# Nanobody mutants against ribosomal protein uS19c

The binder covered a surface of short helices and adjoining loops on the small ribosomal subunit protein uS19c from Glomeromycetes. Hydrophobic side chains lay there alongside glutamates and exposed backbone.

Target sequence: MSRSLKKPLFINEKLLKKIEKVNQEGGKKAFKTWARSSVISPEMIGHTLLIHNGKKFLSRQITQDMVGHKLGEFAPTRQIGTHANE

Starting nanobody (VHH, 121 residues): QVQLVESGGGLVQAGGSLRLSCAASGFGDRILYMAWYRQAPGKEREWVAAIYTSTGTTRYADSVKGRFTISRDNAKNTVYLQMNSLKPEDTAVYYCNVLARVGPLRSAQYWGQGTQVTVSA

Predicted starting complex, target first:
């Protein structure tokens, strides 16, 4: 049996709920996420997400230019250049 | 081809209400969210509200929670922004925004031309 293709582009509902919780707690606390395949939505702008890259969490502040891209694009699984952090 | 047309802007006194509409055509079932942004003179464009098409979930910027309501007419692909208890600080050009799939792994943002909302003291 062949594996089905992955889902179309989507915005992760658990991630949206986590954003809502952070906003209720003051709106600035960074939080971890594994949702690399989620599309970035406008309510995420300004939040700092610790995005898992398969080995560790990489810190990214979400900006307007990132909306429409997937979170995983900003937490690559291999080093390009010699960056150790953001 | 795709098109976004906003309407409903105007002049209103503080405490008043307006309803904005945005008709989205040509997107089919590709829309991931429909949203409103606004831009006041000399300021950056800021997000106001969004409705996510898969669940109908609505989200709002803190500055408008409890005063603004976003809703969608799925049959017409039209999004509305009901703005109540308007304040002079709400004065801005309001932009309709759509994020839509444009390929199997790509999405793009689309913007309307904007509609002016002016709230007098």
């Amino acid at each position: 049996m062949s594996r089905s293709l992955k889902k179309p582009l989507f915005i992760n509902e658990k991630l949206l709920k986590k954003i809502e919780k952070v906003n209720q707690e003051g709106g600035k606390k960074a939080f971890k996420t594994w949702a690399r395949s989620s599309v970035i939505s406008p309510e995420m702008i300004g939040h700092t997400l610790l995005i898992h890259n398969g080995k560790k969490f990489l810190s990214r502040q979400i900006t307007q230019d990132m909306v429409g891209h997937k979170l995983g694009e900003f937490a690559p699984t291999r080093q390009i250049g010699t960056h150790a952090n953001e | 081809q795709v098109q976004l047309v906003e309407s409903g802007g105007g002049l209103v006194q503080a405490g008043g209400s307006l309803r904005l509409s945005c008709a989205a055509s040509g997107f089919g079932d590709r829309i991931l969210y429909m949203a409103w942004y606004r831009q006041a003179p000399g300021k950056e464009r800021e997000w106001v509200a969004a409705i996510y098409t898969s669940t109908g979930t609505t989200r709002y910027a803190d500055s408008v929670k409890g005063r603004f309501t976003i809703s969608r007419d799925n049959a017409k692909n039209t999004v509305y922004l009901q703005m109540n208890s308007l304040k002079p600080e709400d004065t801005a050009v309001y932009y309709c925004n759509v994020l839509a799939r444009v390929g199997p792994l790509r999405s793009a943002q689309y913007w309307g031309q904007g509609t002016q909302v002016t709230v007098s003291a």

Structures and binding outcomes were all predicted by modelling, and none was measured. Numbering runs sequentially along each chain, without an antibody scheme. Mutations are in the binder, and each mutant was compared with the parent sequence, the best design up to that point.

## Mutant 1

Where L32->I + T57->S + R101->E + P104->A was made, predicted affinity climbed, and the mutant became the parent sequence. I32 in CDR1 still packed against target L9. E101 in CDR3 also lay against that leucine, but lacked the arginine's hydrogen bond to its backbone and contact with target P8. S57 and A104 gave up marginal contacts. None of this explained the gain.

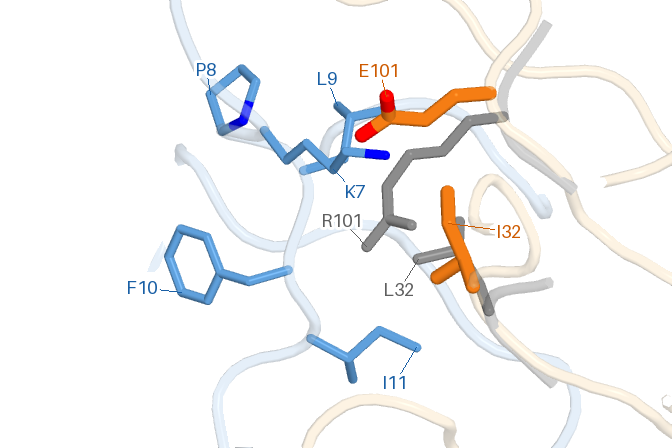
R101->E and L32->I beside target K7 to I11, with old side chains gray, new ones orange and target residues blue. The close-ups each come from a single predicted structure, whose polar contacts are dashed; a bond that most other predictions lack is treated as absent in the text.

## Mutant 2

Y52->F + E101->R + L105->D loosened the predicted hold on the target. Y52 in CDR2 had packed against target I11, L16 and S41 and hydrogen-bonded to target S41 and E43. Without the hydroxyl, F52 met only target P42. R101 and D105 made no lasting contact, the binder shifted, and its Q109 lost a hydrogen bond to target Q64. The missing hydroxyl may have contributed.

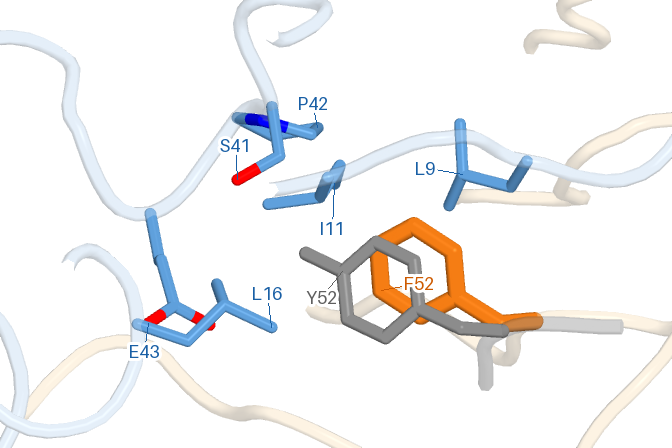
Y52->F near target I11, L16, S41, P42 and E43.

## Mutant 3

For Y52->L + R59->F + S107->Q, predicted binding was much lower. The model could not place this mutant reliably. In the parent sequence, R59 in CDR2 had formed salt bridges with target E20 and E43, and S107 in CDR3 had hydrogen-bonded to the target G68 backbone. Stripping polar groups from both 52 and 59 plausibly suited those glutamates poorly.

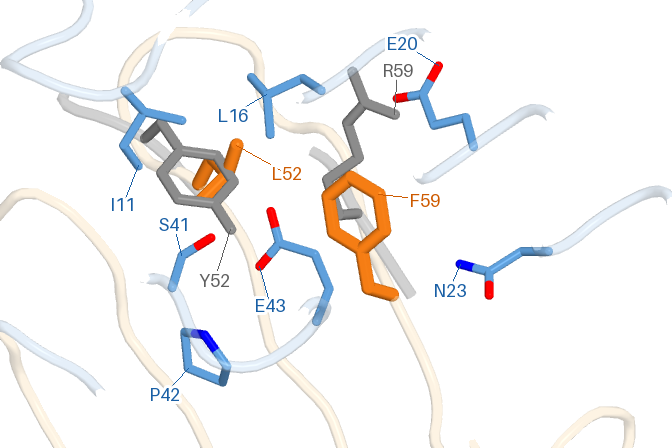
R59->F and Y52->L near target L16, E20, S41 and E43.

## Mutant 4

The Y52->H + A104->L + S107->T mutant had stronger predicted binding than the parent sequence and replaced it. The smaller H52 kept the packing on target I11 and the hydrogen bond to target E43. T107 preserved the bond to the target G68 backbone and added packing there, presumably through its extra methyl. L104 made no persistent contact. No single mutation could be credited.

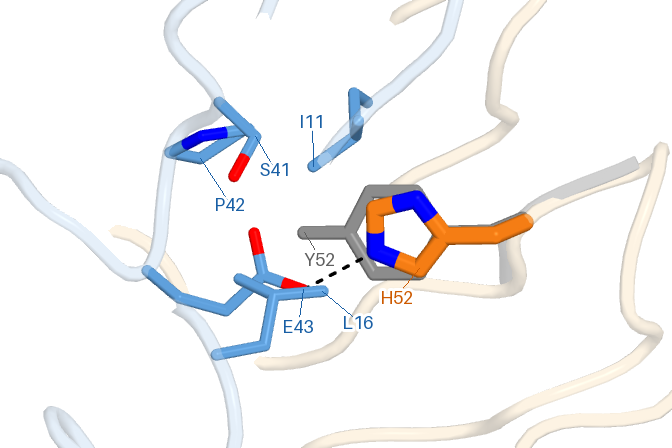
Y52->H near target I11, L16, S41 and E43.

## Mutant 5

For Y33->N + S57->N + L99->Y + T107->E, the predicted strength of binding shrank sharply. No trustworthy complex emerged. Y33 in CDR1 had covered target S41, P42 and V67, and S57 now hydrogen-bonded to target E13 in the parent sequence. L99 and T107 had rested against target G68. Removing the ring at 33 or crowding the glycine could each have hurt.

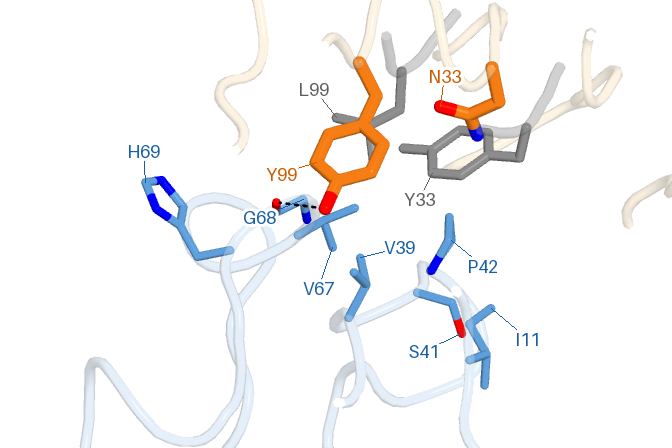
Y33->N and L99->Y near target S41, P42, V67 and G68.

## Mutant 6

With I32->L + H52->Y + T107->S, predicted affinity fell steeply. These reversions restored Y52's broader contacts, and R59 gained a salt bridge with target E43. However, L32 missed target I11, which I32 had reached, and S107 no longer packed against target G68. The β-branched side chains may have fitted better, and extra polar contacts did not ensure a better design.

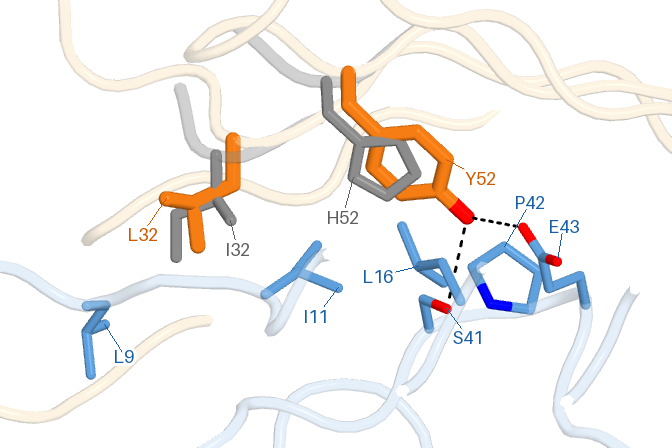
H52->Y and I32->L near target L9, I11, S41 and E43.

## Mutant 7

R30->Y + S57->Q + L105->Y + T107->Y made the modelled hold much looser. Y105 and Y107 reached target F10, and Y107 also met target V39, but the bond to the target G68 backbone disappeared. Y30 only grazed the target, and Q57 lost serine's bond to target E13. Framework Y37 lost its contact with target P42 and its bond to target Q64. The new aromatic packing apparently did not compensate.

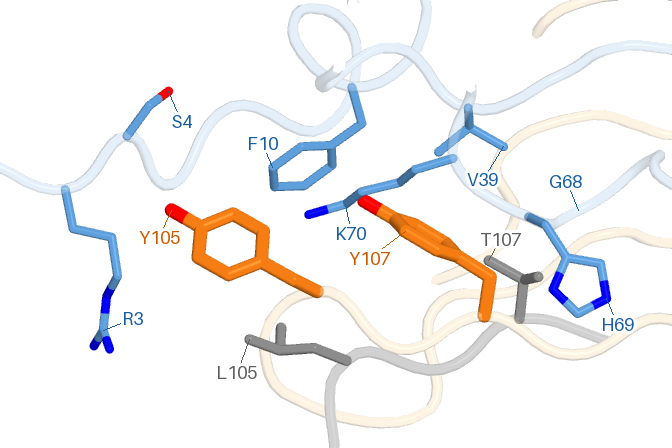
T107->Y and L105->Y near target F10, V39 and G68.

## Mutant 8

For Y33->F + H52->I + T58->I + T107->G, computed binding was far lower. F33 still covered target P42 and V67, and I58 stayed off the interface. I52 packed against target I11 and L16 but could not hydrogen-bond to target E43. G107 lost hold of target G68, and R59 lost a salt bridge with target E13. These polar losses were a plausible cause.

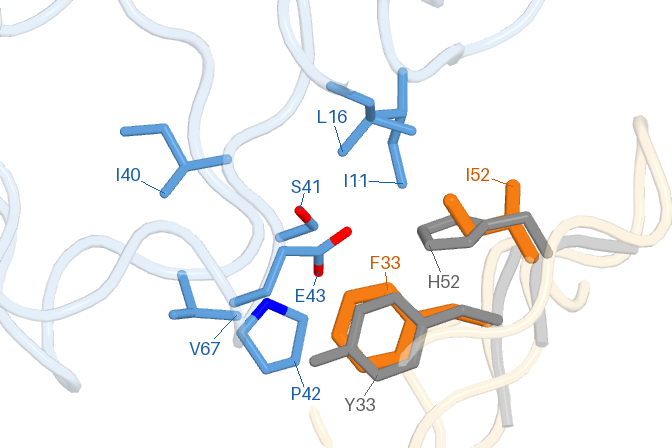
Y33->F and H52->I near target I11, P42, E43 and V67.

## Mutant 9

The L105->Y mutant was predicted to bind more strongly and became the parent sequence. This CDR3 residue stayed peripheral: leucine had brushed target K7 and L9, and tyrosine brushed only the latter. Nearby T107 gained packing against target L9. The benefit belonged to this lone mutation and may have come indirectly, through the loop's position.

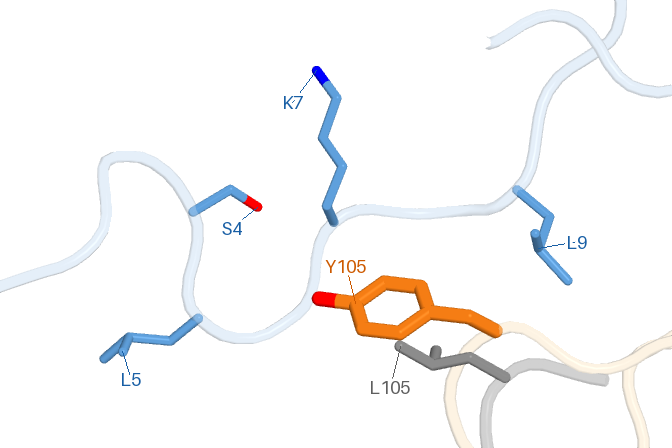
L105->Y near target S4, L5, K7 and L9.

## Mutant 10

For Y33->R + L99->G + Y105->H, predicted binding strength dropped heavily. The binder's placement was uncertain, so new contacts could not be read. R33 put a charge where a ring had covered target P42 and V67, and G99 removed the side chain lying against target G68. Either seemed a likelier cause than the peripheral H105.

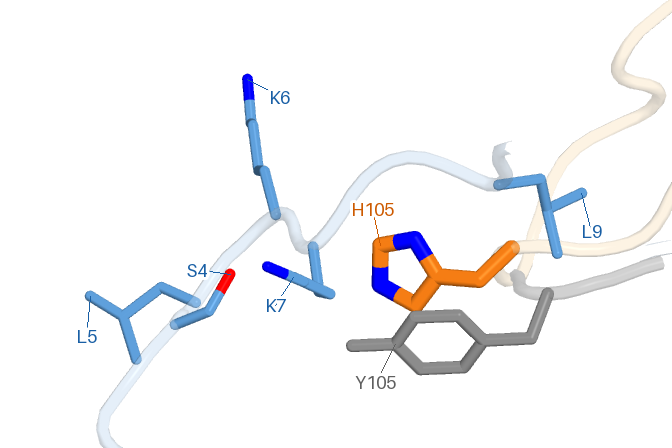
Y105->H near target K7 and L9, with the mutant laid onto the parent sequence's pose.

## Mutant 11

Where T55->Y + Y105->H + Q109->Y was made, predicted affinity slipped a long way. No dependable binding geometry was found. T55 and Y105 had made only glancing contacts, whereas Q109 in CDR3 had hydrogen-bonded to target Q64 and packed against target V67. A bulky ring may have been a poor substitute for that amide.

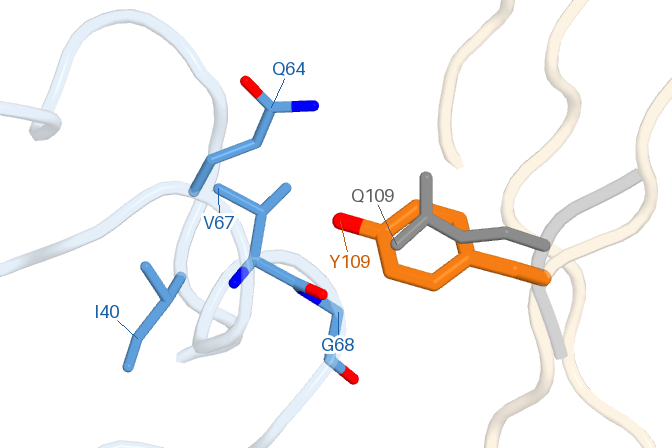
Q109->Y near target Q64, V67 and G68.

## Mutant 12

S57->Y + R59->K + L99->N + Q109->M greatly loosened the predicted hold. Y57 exchanged a bond to target E13 for one to target E20. K59 kept the positive charge but not arginine's salt bridges with those glutamates, suggesting that the guanidinium mattered. N99 hardly met the target. The binder shifted, and neither M109 nor Y37 hydrogen-bonded to target Q64.

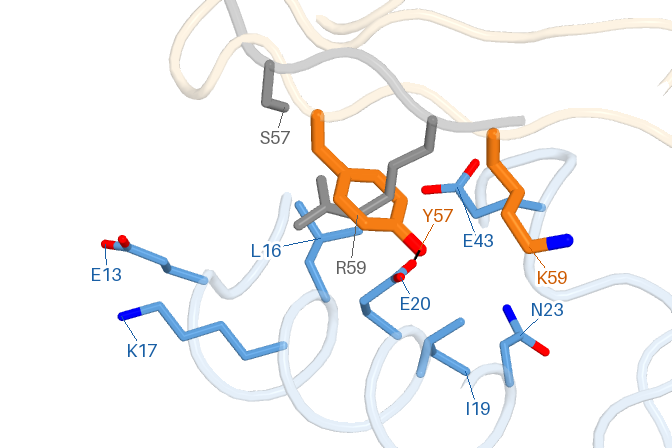
R59->K and S57->Y near target E13, L16, E20 and E43.

## Mutant 13

For T107->I, predicted binding was much lower. Isoleucine packed against target L9, V39 and G68 but had no hydroxyl for the glycine's backbone. Although I32 and Y33 gained contacts, framework Y37 lost target Q64 and W47 lost target P42. This single mutation suggested that position 107 needed a small hydrogen-bonding side chain more than extra hydrophobic bulk.

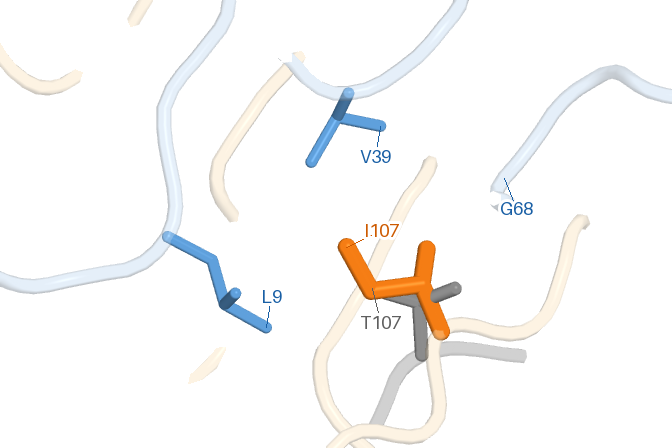
T107->I near target L9, V39 and G68.

## Mutant 14

The T55->V + R59->L + R106->K mutant had far weaker computed binding than the parent sequence. L59 lay against target E20 and E43 but could form no salt bridges, a likely penalty on this acidic patch. Positions 55 and 106 contributed little contact before or after. The binder also moved, and T107 came away from target L9.

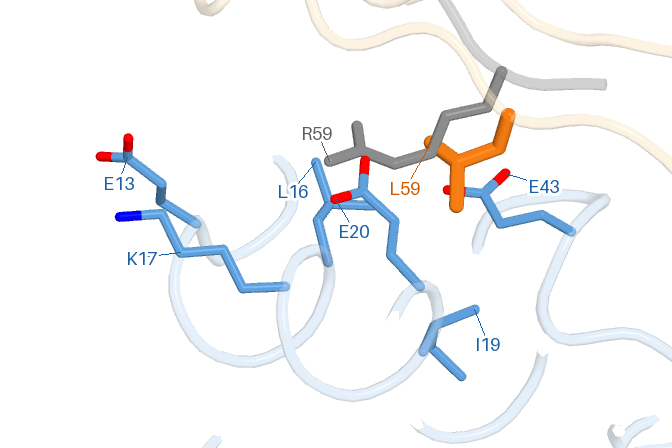
R59->L near target E13, L16, E20 and E43.

## Mutant 15

For Y33->W + H52->I + E101->L, predicted binding strength shrank considerably. W33 spread onto target I11, V39 and S41, and L101 kept the contact with target L9. I52 again lacked the bond to target E43. R59 paired with that glutamate while leaving target E13 and L16. The larger ring apparently could not offset this rearrangement, or itself contributed to it.

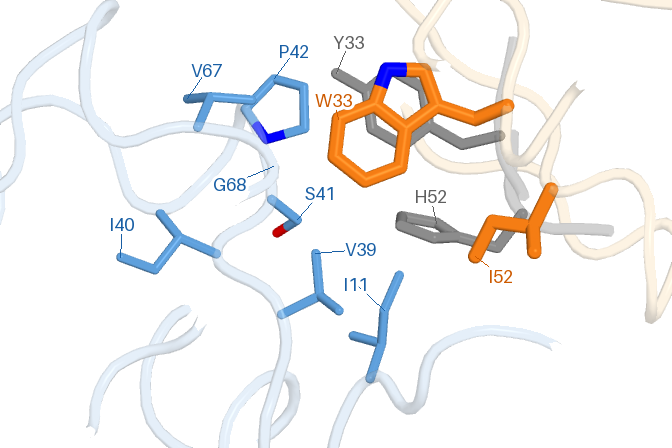
Y33->W and H52->I near target I11, V39, P42 and V67.

## Mutant 16

With Y33->E + T55->I + S57->L + L99->E, predicted affinity fell sharply. The model gave no reliable arrangement. Carboxylates replaced side chains that had packed against target P42, V67 and G68, where charge would probably be costly to bury. L57 also removed the hydroxyl that had bonded to target E13.

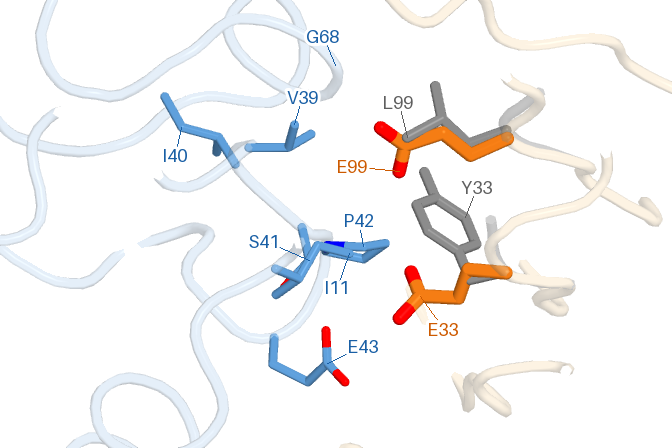
Y33->E and L99->E near target P42, E43 and G68, with the mutant laid onto the parent sequence's pose.

## The best design and what the target wants

Mutant 9 was the best overall, with a confidently modelled interface and far stronger predicted binding than the start. It carried L32->I + Y52->H + T57->S + R101->E + P104->L + L105->Y + S107->T.

Final sequence: QVQLVESGGGLVQAGGSLRLSCAASGFGDRIIYMAWYRQAPGKEREWVAAIHTSTGSTRYADSVKGRFTISRDNAKNTVYLQMNSLKPEDTAVYYCNVLAEVGLYRTAQYWGQGTQVTVSA

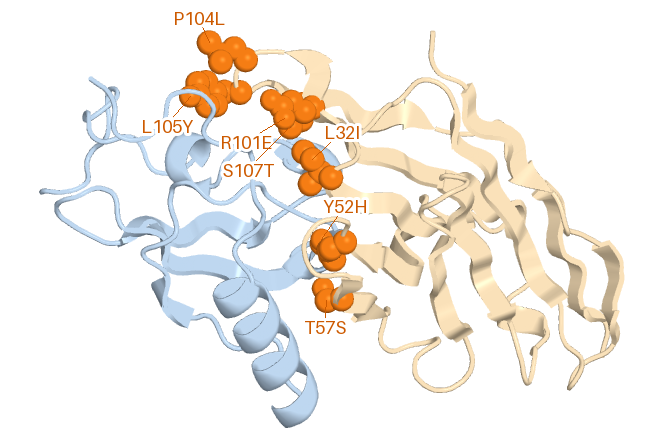
The final complex, with the target pale blue, the binder pale orange and side chains differing from the start as orange spheres.

The predictions favored moderate-sized packing groups joined to well-placed polar ones. On the acidic side, they favored R59 bridging target E13 and E20, a small hydroxyl at 57 for target E13, and H52 reaching both target I11 and E43. Against the loops, they favored I32 on target L9 and I11, Y33 on target P42 and V67, and L99 on target G68. Threonine suited 107, bonding to the target G68 backbone while packing on target L9, with tyrosine nearby at 105.

Binder Y37 and Q109 held target Q64, and W47 covered target P42 and E43, although the two framework residues were never varied. The predictions argued against replacing R59, putting nonpolar residues at 52, placing charges at 33 or 99, and enlarging 107. Only L105->Y and T107->I were tested alone, so the other preferences remained inferences from combined mutations.